A tryptophan sits in a helix of the target, a type II toxin-antitoxin system death-on-curing family toxin from Microbacteriaceae. With nearby alanine, leucine and phenylalanine side chains it forms a hydrophobic patch, in a site that also includes a loop and several acidic residues.

Target sequence: MTAFLSVEQVIAFHDEHSDAPLRDRGRLEAAVMRPQAEFGGVFAHPTLWAQAAALLHGIDRAQAFADGNKRTAWTSVVVFLAANGFALRLSQQEMFAFMKDVGSGAAGDVPEIALWLFEHAVPA

The starting minibinder, with 68 residues: MFKFLKLIVKEYSKQIEKVKDESPEALEFVLKNLLKYLKAFKRKARRKFGEDSEEVKIIEEIEEEVEN

Predicted complex (target, then binder):
Amino acid sequence: MTAFLSVEQVIAFHDEHSDAPLRDRGRLEAAVMRPQAEFGGVFAHPTLWAQAAALLHGIDRAQAFADGNKRTAWTSVVVFLAANGFALRLSQQEMFAFMKDVGSGAAGDVPEIALWLFEHAVPA
Amino acid sequence: MFKFLKLIVKEYSKQIEKVKDESPEALEFVLKNLLKYLKAFKRKARRKFGEDSEEVKIIEEIEEEVEN
């Protein structure tokens, strides 16, 4: 059974590194719930990696906080994967470059992000 | 890439079997989402292995099956 993050956990992750306000709770809630999105009884994101990608992409795109959205998105995906038995094996340079590409769109949409996460994950 | 492609196809195949005789709307949703993955992986395989590569051909075969 997959462990999913709560909206309150993600807010706590943000507040550990930023004093910027939460401007749009609804957008954040939608982003945090994206991994669990369903239609007709089937998941939109049926693998852990697709769920992680949806979370990362969703929080970054929601821009629900006035600042710190990118770091919050990253921390959320790291914690989500850890709760489900995986760590990401990459350098700080790789992390920075990847999150820049997520923000610009160069990293692609959920499928491309999911593949990247899968390729850099190790059991933990 | 192909280890993850195999996982994706496996999980979507489970969903297809779950809904194919029950909900045309859910089946369409599942197939549309699987195609998104196949198209993304095809773009990546083309860049890495070339348009005429075996890797691209494998993805195209799966894509054709989904579209049927």

All structures here are computed, and each verdict on binding comes from a predicted score for the interface, not from a measurement.

The binder's first helix sets Phe4 against the target's Trp49, Ala114, Leu115 and Phe118. Its second helix runs from the target's loop at Phe39 toward Pro111, Glu112 and Leu115.

## Position 18

Glutamine in place of Lys18 is predicted to be harmless, though no better. This first-helix position keeps its hydrogen bond to the backbone of target Gly41, which needs no positive charge, and adds packing against target Val42. The starting sequence remains the working design.

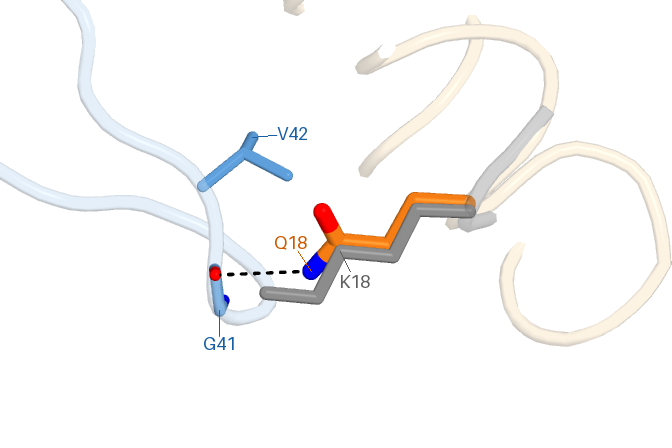
Glutamine (orange) in place of Lys18 (gray), with target Gly41 and Val42 (blue). Here and below, any dashes link polar atoms that lie close in one sampled model; the text follows the consensus of the predictions, so the two can differ.

## Position 1

Tyrosine in place of Met1 makes a poorer predicted binder and is dropped. Either residue, at the start of the chain, rests against target Leu115, so the contacts leave the decline unexplained.

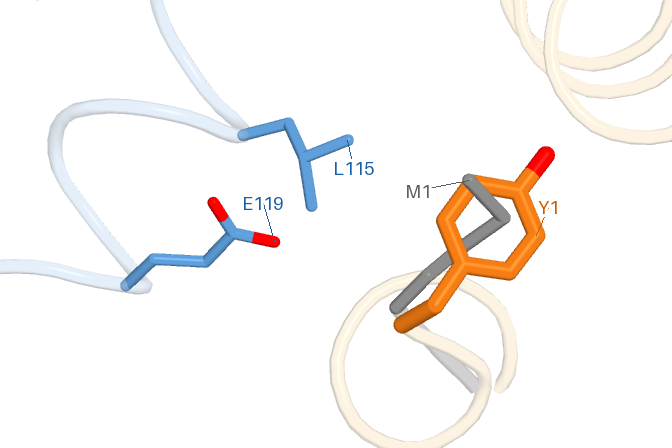
Tyrosine in place of Met1, with target Leu115 and Glu119.

## Position 37

With tryptophan in place of Tyr37, the design is predicted to bind worse. The larger second-helix ring keeps target Pro111 and reaches Ala50 and Ala114, but the binder's Ala26 and Ala40 lose target Gly40 and Glu112, respectively. Accommodating it may shift the helix. Tyrosine stays.

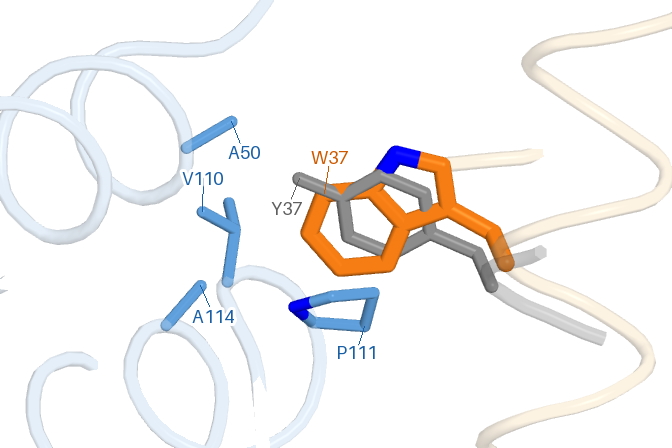
Tryptophan in place of Tyr37, with target Ala50, Pro111 and Ala114.

## Positions 3, 44 and 48

Arginine in place of Lys3, valine in place of Lys44 and arginine in place of Lys48 have a large positive predicted effect. Positions 3 and 44 still meet target Phe118 and Leu115, while Arg48, on the second helix, forms a salt bridge with target Glu119 where lysine had no lasting partner. The binder's Lys36 also engages target Asp109 and Pro111. Better charge pairing may contribute, though no substitution is isolated. All three enter the working design.

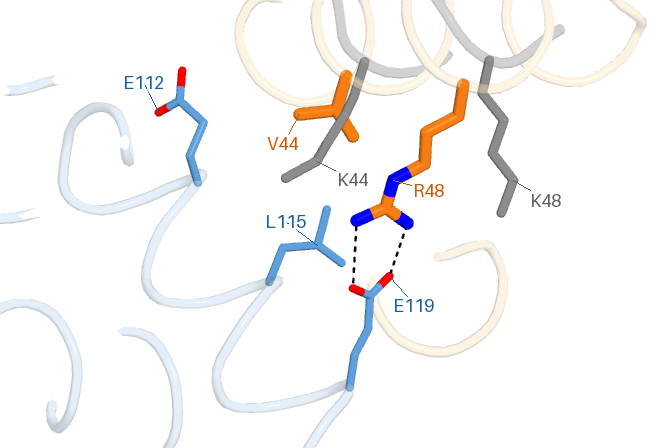
Valine in place of Lys44 and arginine in place of Lys48, with target Glu112, Leu115 and Glu119.

## Positions 7, 29 and 33

Valine in place of Leu7, aspartate in place of Phe29 and aspartate in place of Asn33 are together predicted to be harmful. The shorter Val7 hardly reaches target Thr47, Asp29 gives up the ring's packing on target Phe39, Val42 and Ala44, and position 33 still only grazes that alanine. Losing nonpolar cover over the loop is a plausible cause. None is kept.

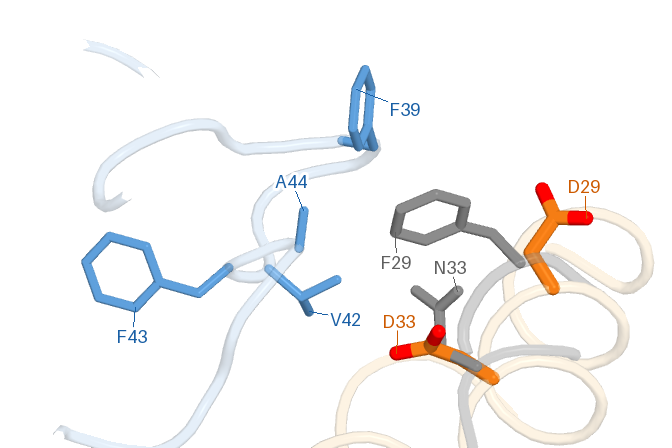
Aspartates in place of Phe29 and Asn33, with target Phe39, Val42 and Ala44.

## Position 37 in a new background

Tryptophan in place of Tyr37, now in the updated working design, is again inferior by the score. The ring adds target Ala50 and Ala114 as before, while the binder's Leu7 leaves target Thr47 and its Ala40 leaves target Glu112. Extra local packing seems to cost fit elsewhere, and tyrosine is retained.

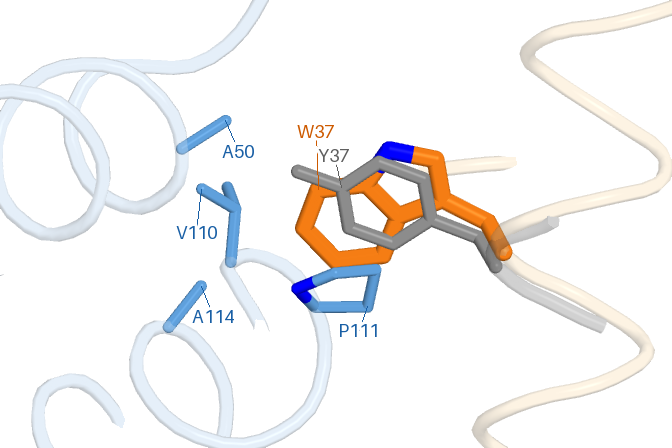
Tryptophan in place of Tyr37, with target Ala50, Val110, Pro111 and Ala114.

## Position 43

Glutamate in place of Arg43 leaves predicted binding about the same. The second helix loses its salt bridge to target Glu112, while the binder's Phe41 picks up target Pro111. Since even charge reversal is tolerated, this bridge appears dispensable. The working design keeps arginine.

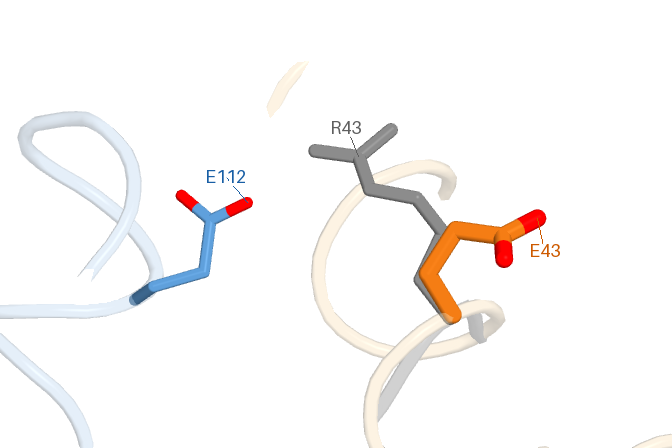
Glutamate in place of Arg43, with target Glu112.

## Positions 3, 44 and 48 revisited

A design with glutamate in place of Arg3, alanine in place of Val44 and lysine in place of Arg48 is predicted to bind far worse. Glu3 still lies against target Phe118, but the small Ala44 scarcely meets target Leu115, and Lys48 does not hold the bridge to target Glu119. The binder's Lys36 also releases target Asp109 and Pro111, suggesting a loosened second helix. The set is discarded.

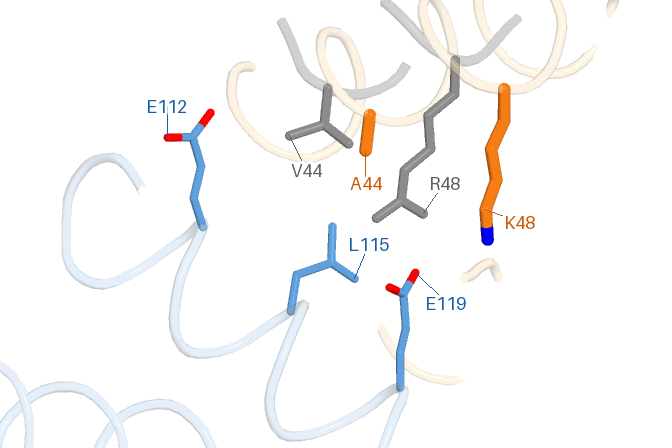
Alanine in place of Val44 and lysine in place of Arg48, with target Leu115 and Glu119.

## Positions 4, 29 and 43

Tryptophan in place of Phe4, leucine in place of Phe29 and histidine in place of Arg43 give a much poorer predicted binder, which is set aside. The original residues meet the target's hydrophobic patch, loop and Glu112, respectively. The new design cannot be placed reliably, so its contacts are unknown and crowding by tryptophan is only a guess.

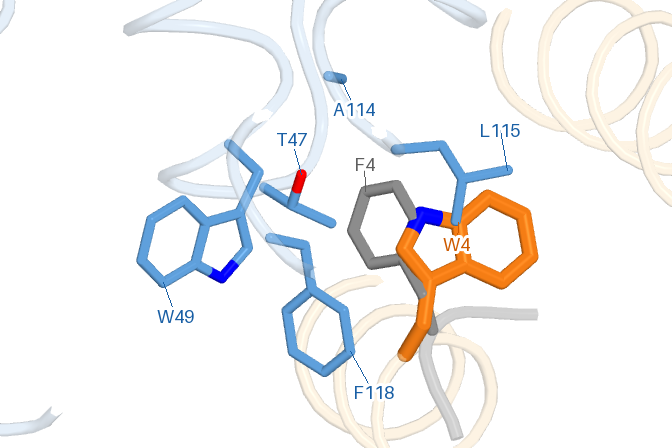
Tryptophan in place of Phe4, with target Trp49, Ala114, Leu115 and Phe118.

## Position 3

For lysine in place of Arg3, the predicted effect is neutral. Both long side chains lie against target Phe118. This reversal suggests that the earlier gain owes more to Val44, Arg48 or both. Arg3 stays in the working design.

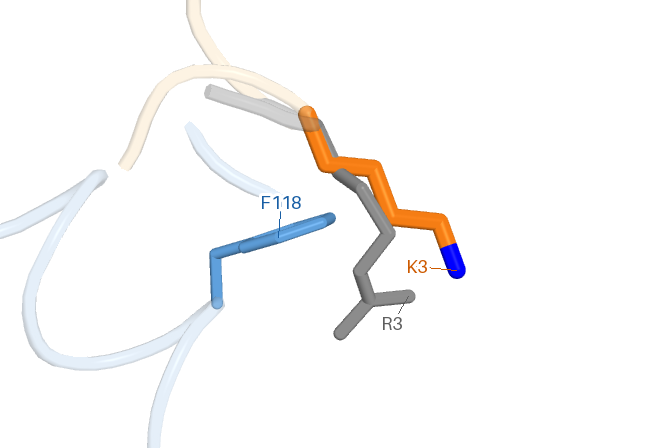
Lysine in place of Arg3, with target Phe118.

## Position 12

Phenylalanine in place of Tyr12 is predicted to be helpful. With or without its hydroxyl, this first-helix ring rests on target Pro46. Elsewhere, binder Asn33 gains a hydrogen bond to the backbone of target Ala44, and binder Ile8 and Phe41 meet target Thr47 and Pro111, although some other packing is lost. Removing the hydroxyl may let the helices settle differently around the loop. Phe12 joins the working design.

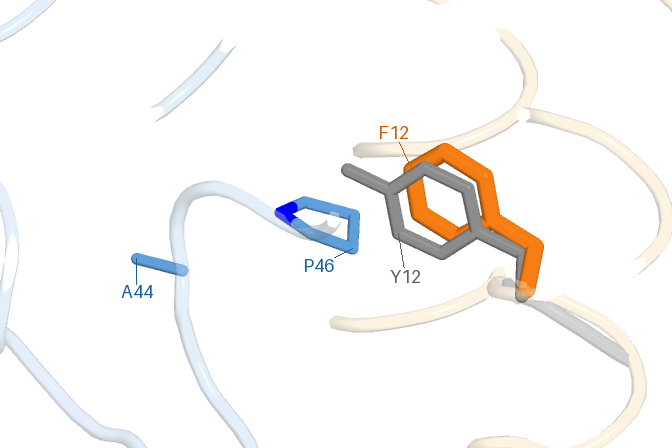
Phenylalanine in place of Tyr12, with target Ala44 and Pro46.

## Positions 7, 33 and 43

Methionine in place of Leu7, valine in place of Asn33 and lysine in place of Arg43 have a strongly negative predicted effect. Met7 keeps target Thr47 but loses Trp49, the Val33 side chain cannot hydrogen-bond to target Ala44, and Lys43 drops the bridge to target Glu112. That bridge seemed dispensable earlier, making the first two substitutions likelier causes. None is carried forward.

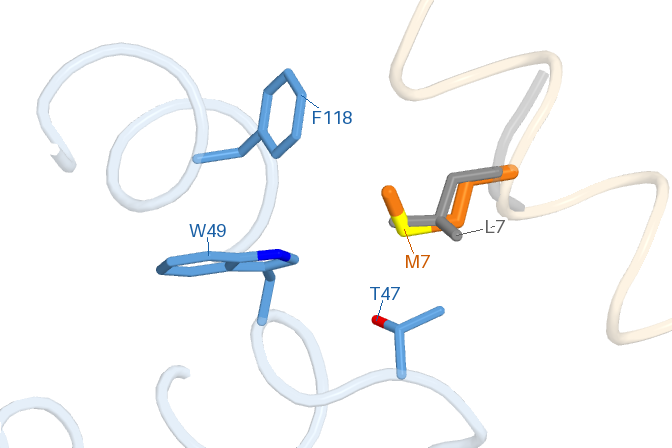
Methionine in place of Leu7, with target Thr47, Trp49 and Phe118.

## Positions 1, 3 and 37

With leucine in place of Met1, lysine in place of Arg3 and histidine in place of Tyr37, the design is far inferior by the score and is not kept. Leu1 meets target Leu115 more fully and Lys3 retains target Phe118, but the smaller His37 holds target Pro111 without Ala50. Binder Lys36 also loses its bridge to target Asp109. Histidine may fill the space poorly, though a cost from Leu1 cannot be excluded.

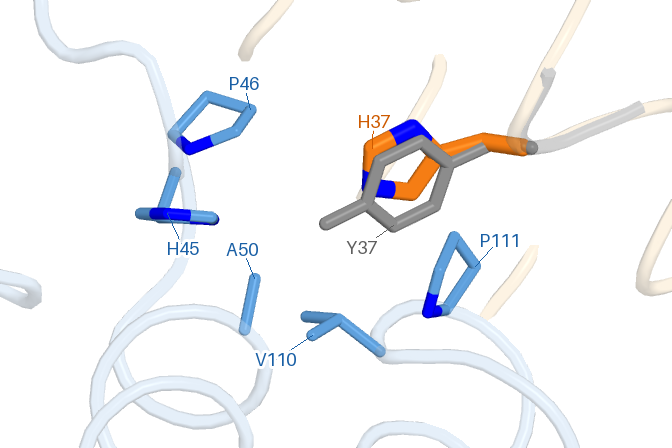
Histidine in place of Tyr37, with target Ala50 and Pro111.

## Position 36

Tyrosine in place of Lys36 makes little difference to predicted binding. A hydrogen bond replaces the salt bridge from the second helix to target Asp109, and packing on target Pro111 persists, so the two side chains may do equivalent work. Lysine remains.

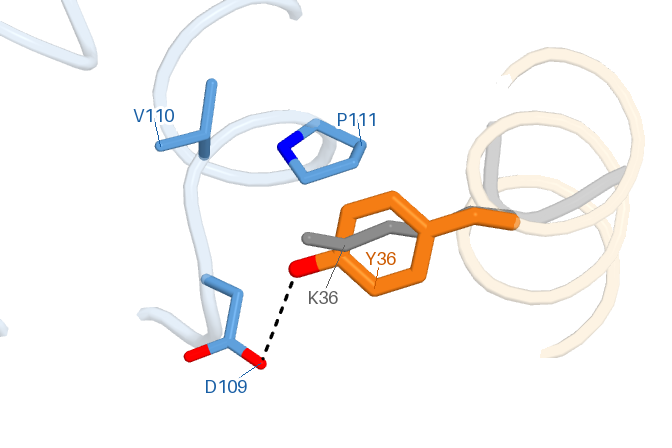
Tyrosine in place of Lys36, with target Asp109 and Pro111.

## Positions 3, 7 and 18

Tyrosine in place of Arg3, tryptophan in place of Leu7 and tyrosine in place of Lys18 are predicted to be very harmful as a group. Tyr3 stays on target Phe118, while Trp7 keeps target Trp49 but trades Thr47 for Phe118. Tyr18 leans on target Gly41 and Val42 without the former backbone hydrogen bond. The bulky rings may disturb the first helix's fit along the loop. The working design is unchanged.

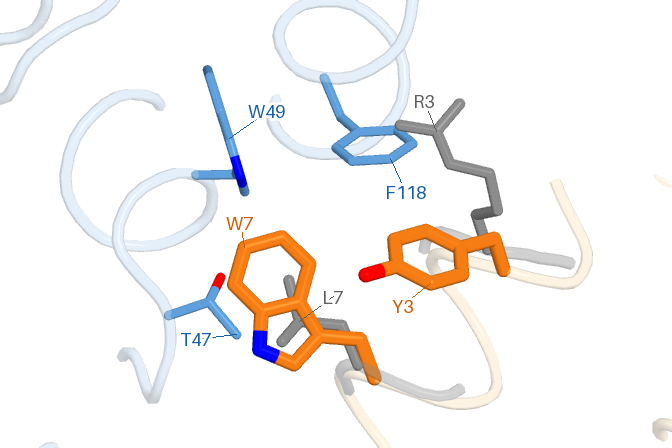
Tryptophan in place of Leu7 and tyrosine in place of Arg3, with target Thr47, Trp49 and Phe118.

## Positions 1, 36 and 37

Arginine in place of Met1, asparagine in place of Lys36 and leucine in place of Tyr37 yield a far poorer predicted binder. Position 1 goes from marginal contact to nothing steady, Asn36 loses target Asp109 and Pro111, and Leu37 keeps that proline but loses target Ala50. Shorter reach at 36 and 37 may be responsible. These substitutions are dropped.

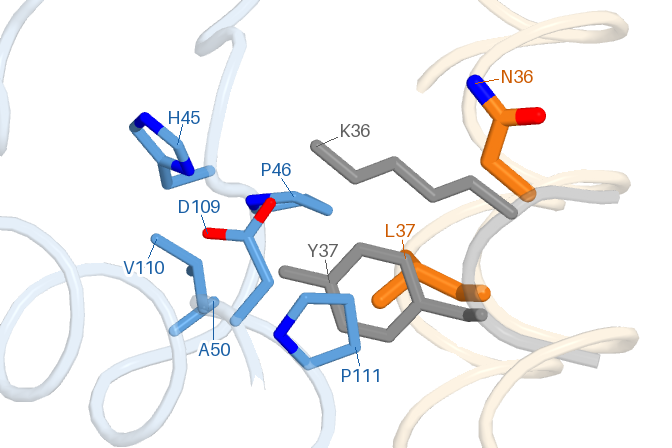
Leucine in place of Tyr37 and asparagine in place of Lys36, with target Ala50, Asp109 and Pro111.

## What the predictions favor

The best design carries arginine in place of Lys3, phenylalanine in place of Tyr12, valine in place of Lys44 and arginine in place of Lys48. It is predicted to bind far better than the start, with a confidently modelled interface.

Final sequence: MFRFLKLIVKEFSKQIEKVKDESPEALEFVLKNLLKYLKAFKRVARRRFGEDSEEVKIIEEIEEEVEN

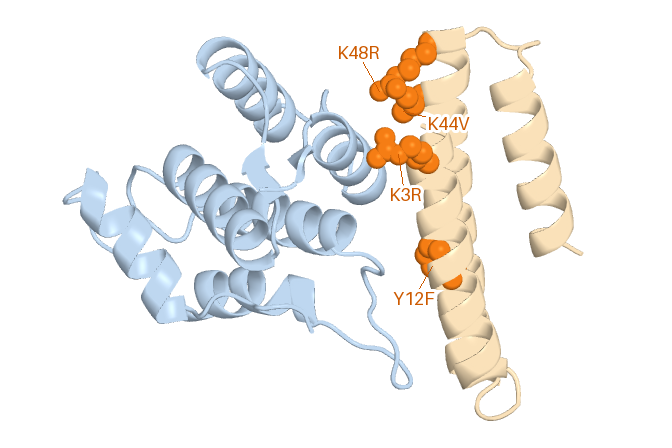
The final complex, with the target pale blue, the binder pale orange and the substituted side chains as orange spheres.

The predictions favor closely fitted nonpolar side chains on the binder: Phe4 on the target's Trp49 patch, Leu7, Phe12 and Phe29 along its loop, Tyr37 against its Ala50 and Pro111, and Val44 on its Leu115. Single substitutions support phenylalanine over tyrosine at 12 and tyrosine over tryptophan at 37. The other preferences rest on combined changes.

Among polar residues, they favor binder Arg48 opposite target Glu119 and binder Asn33 at the backbone of target Ala44, again without isolated tests. Position 36 accepts lysine or tyrosine, both able to reach target Asp109, and position 18 accepts lysine or glutamine as a hydrogen-bond donor. Position 3 takes either lysine or arginine, and the salt bridge at 43 appears optional.

The predictions argue against tyrosine at binder position 1 and tryptophan at 37. Less directly, they discourage smaller residues at 37, alanine at 44, acidic residues facing the target's loop, and tryptophan at 4 or 7.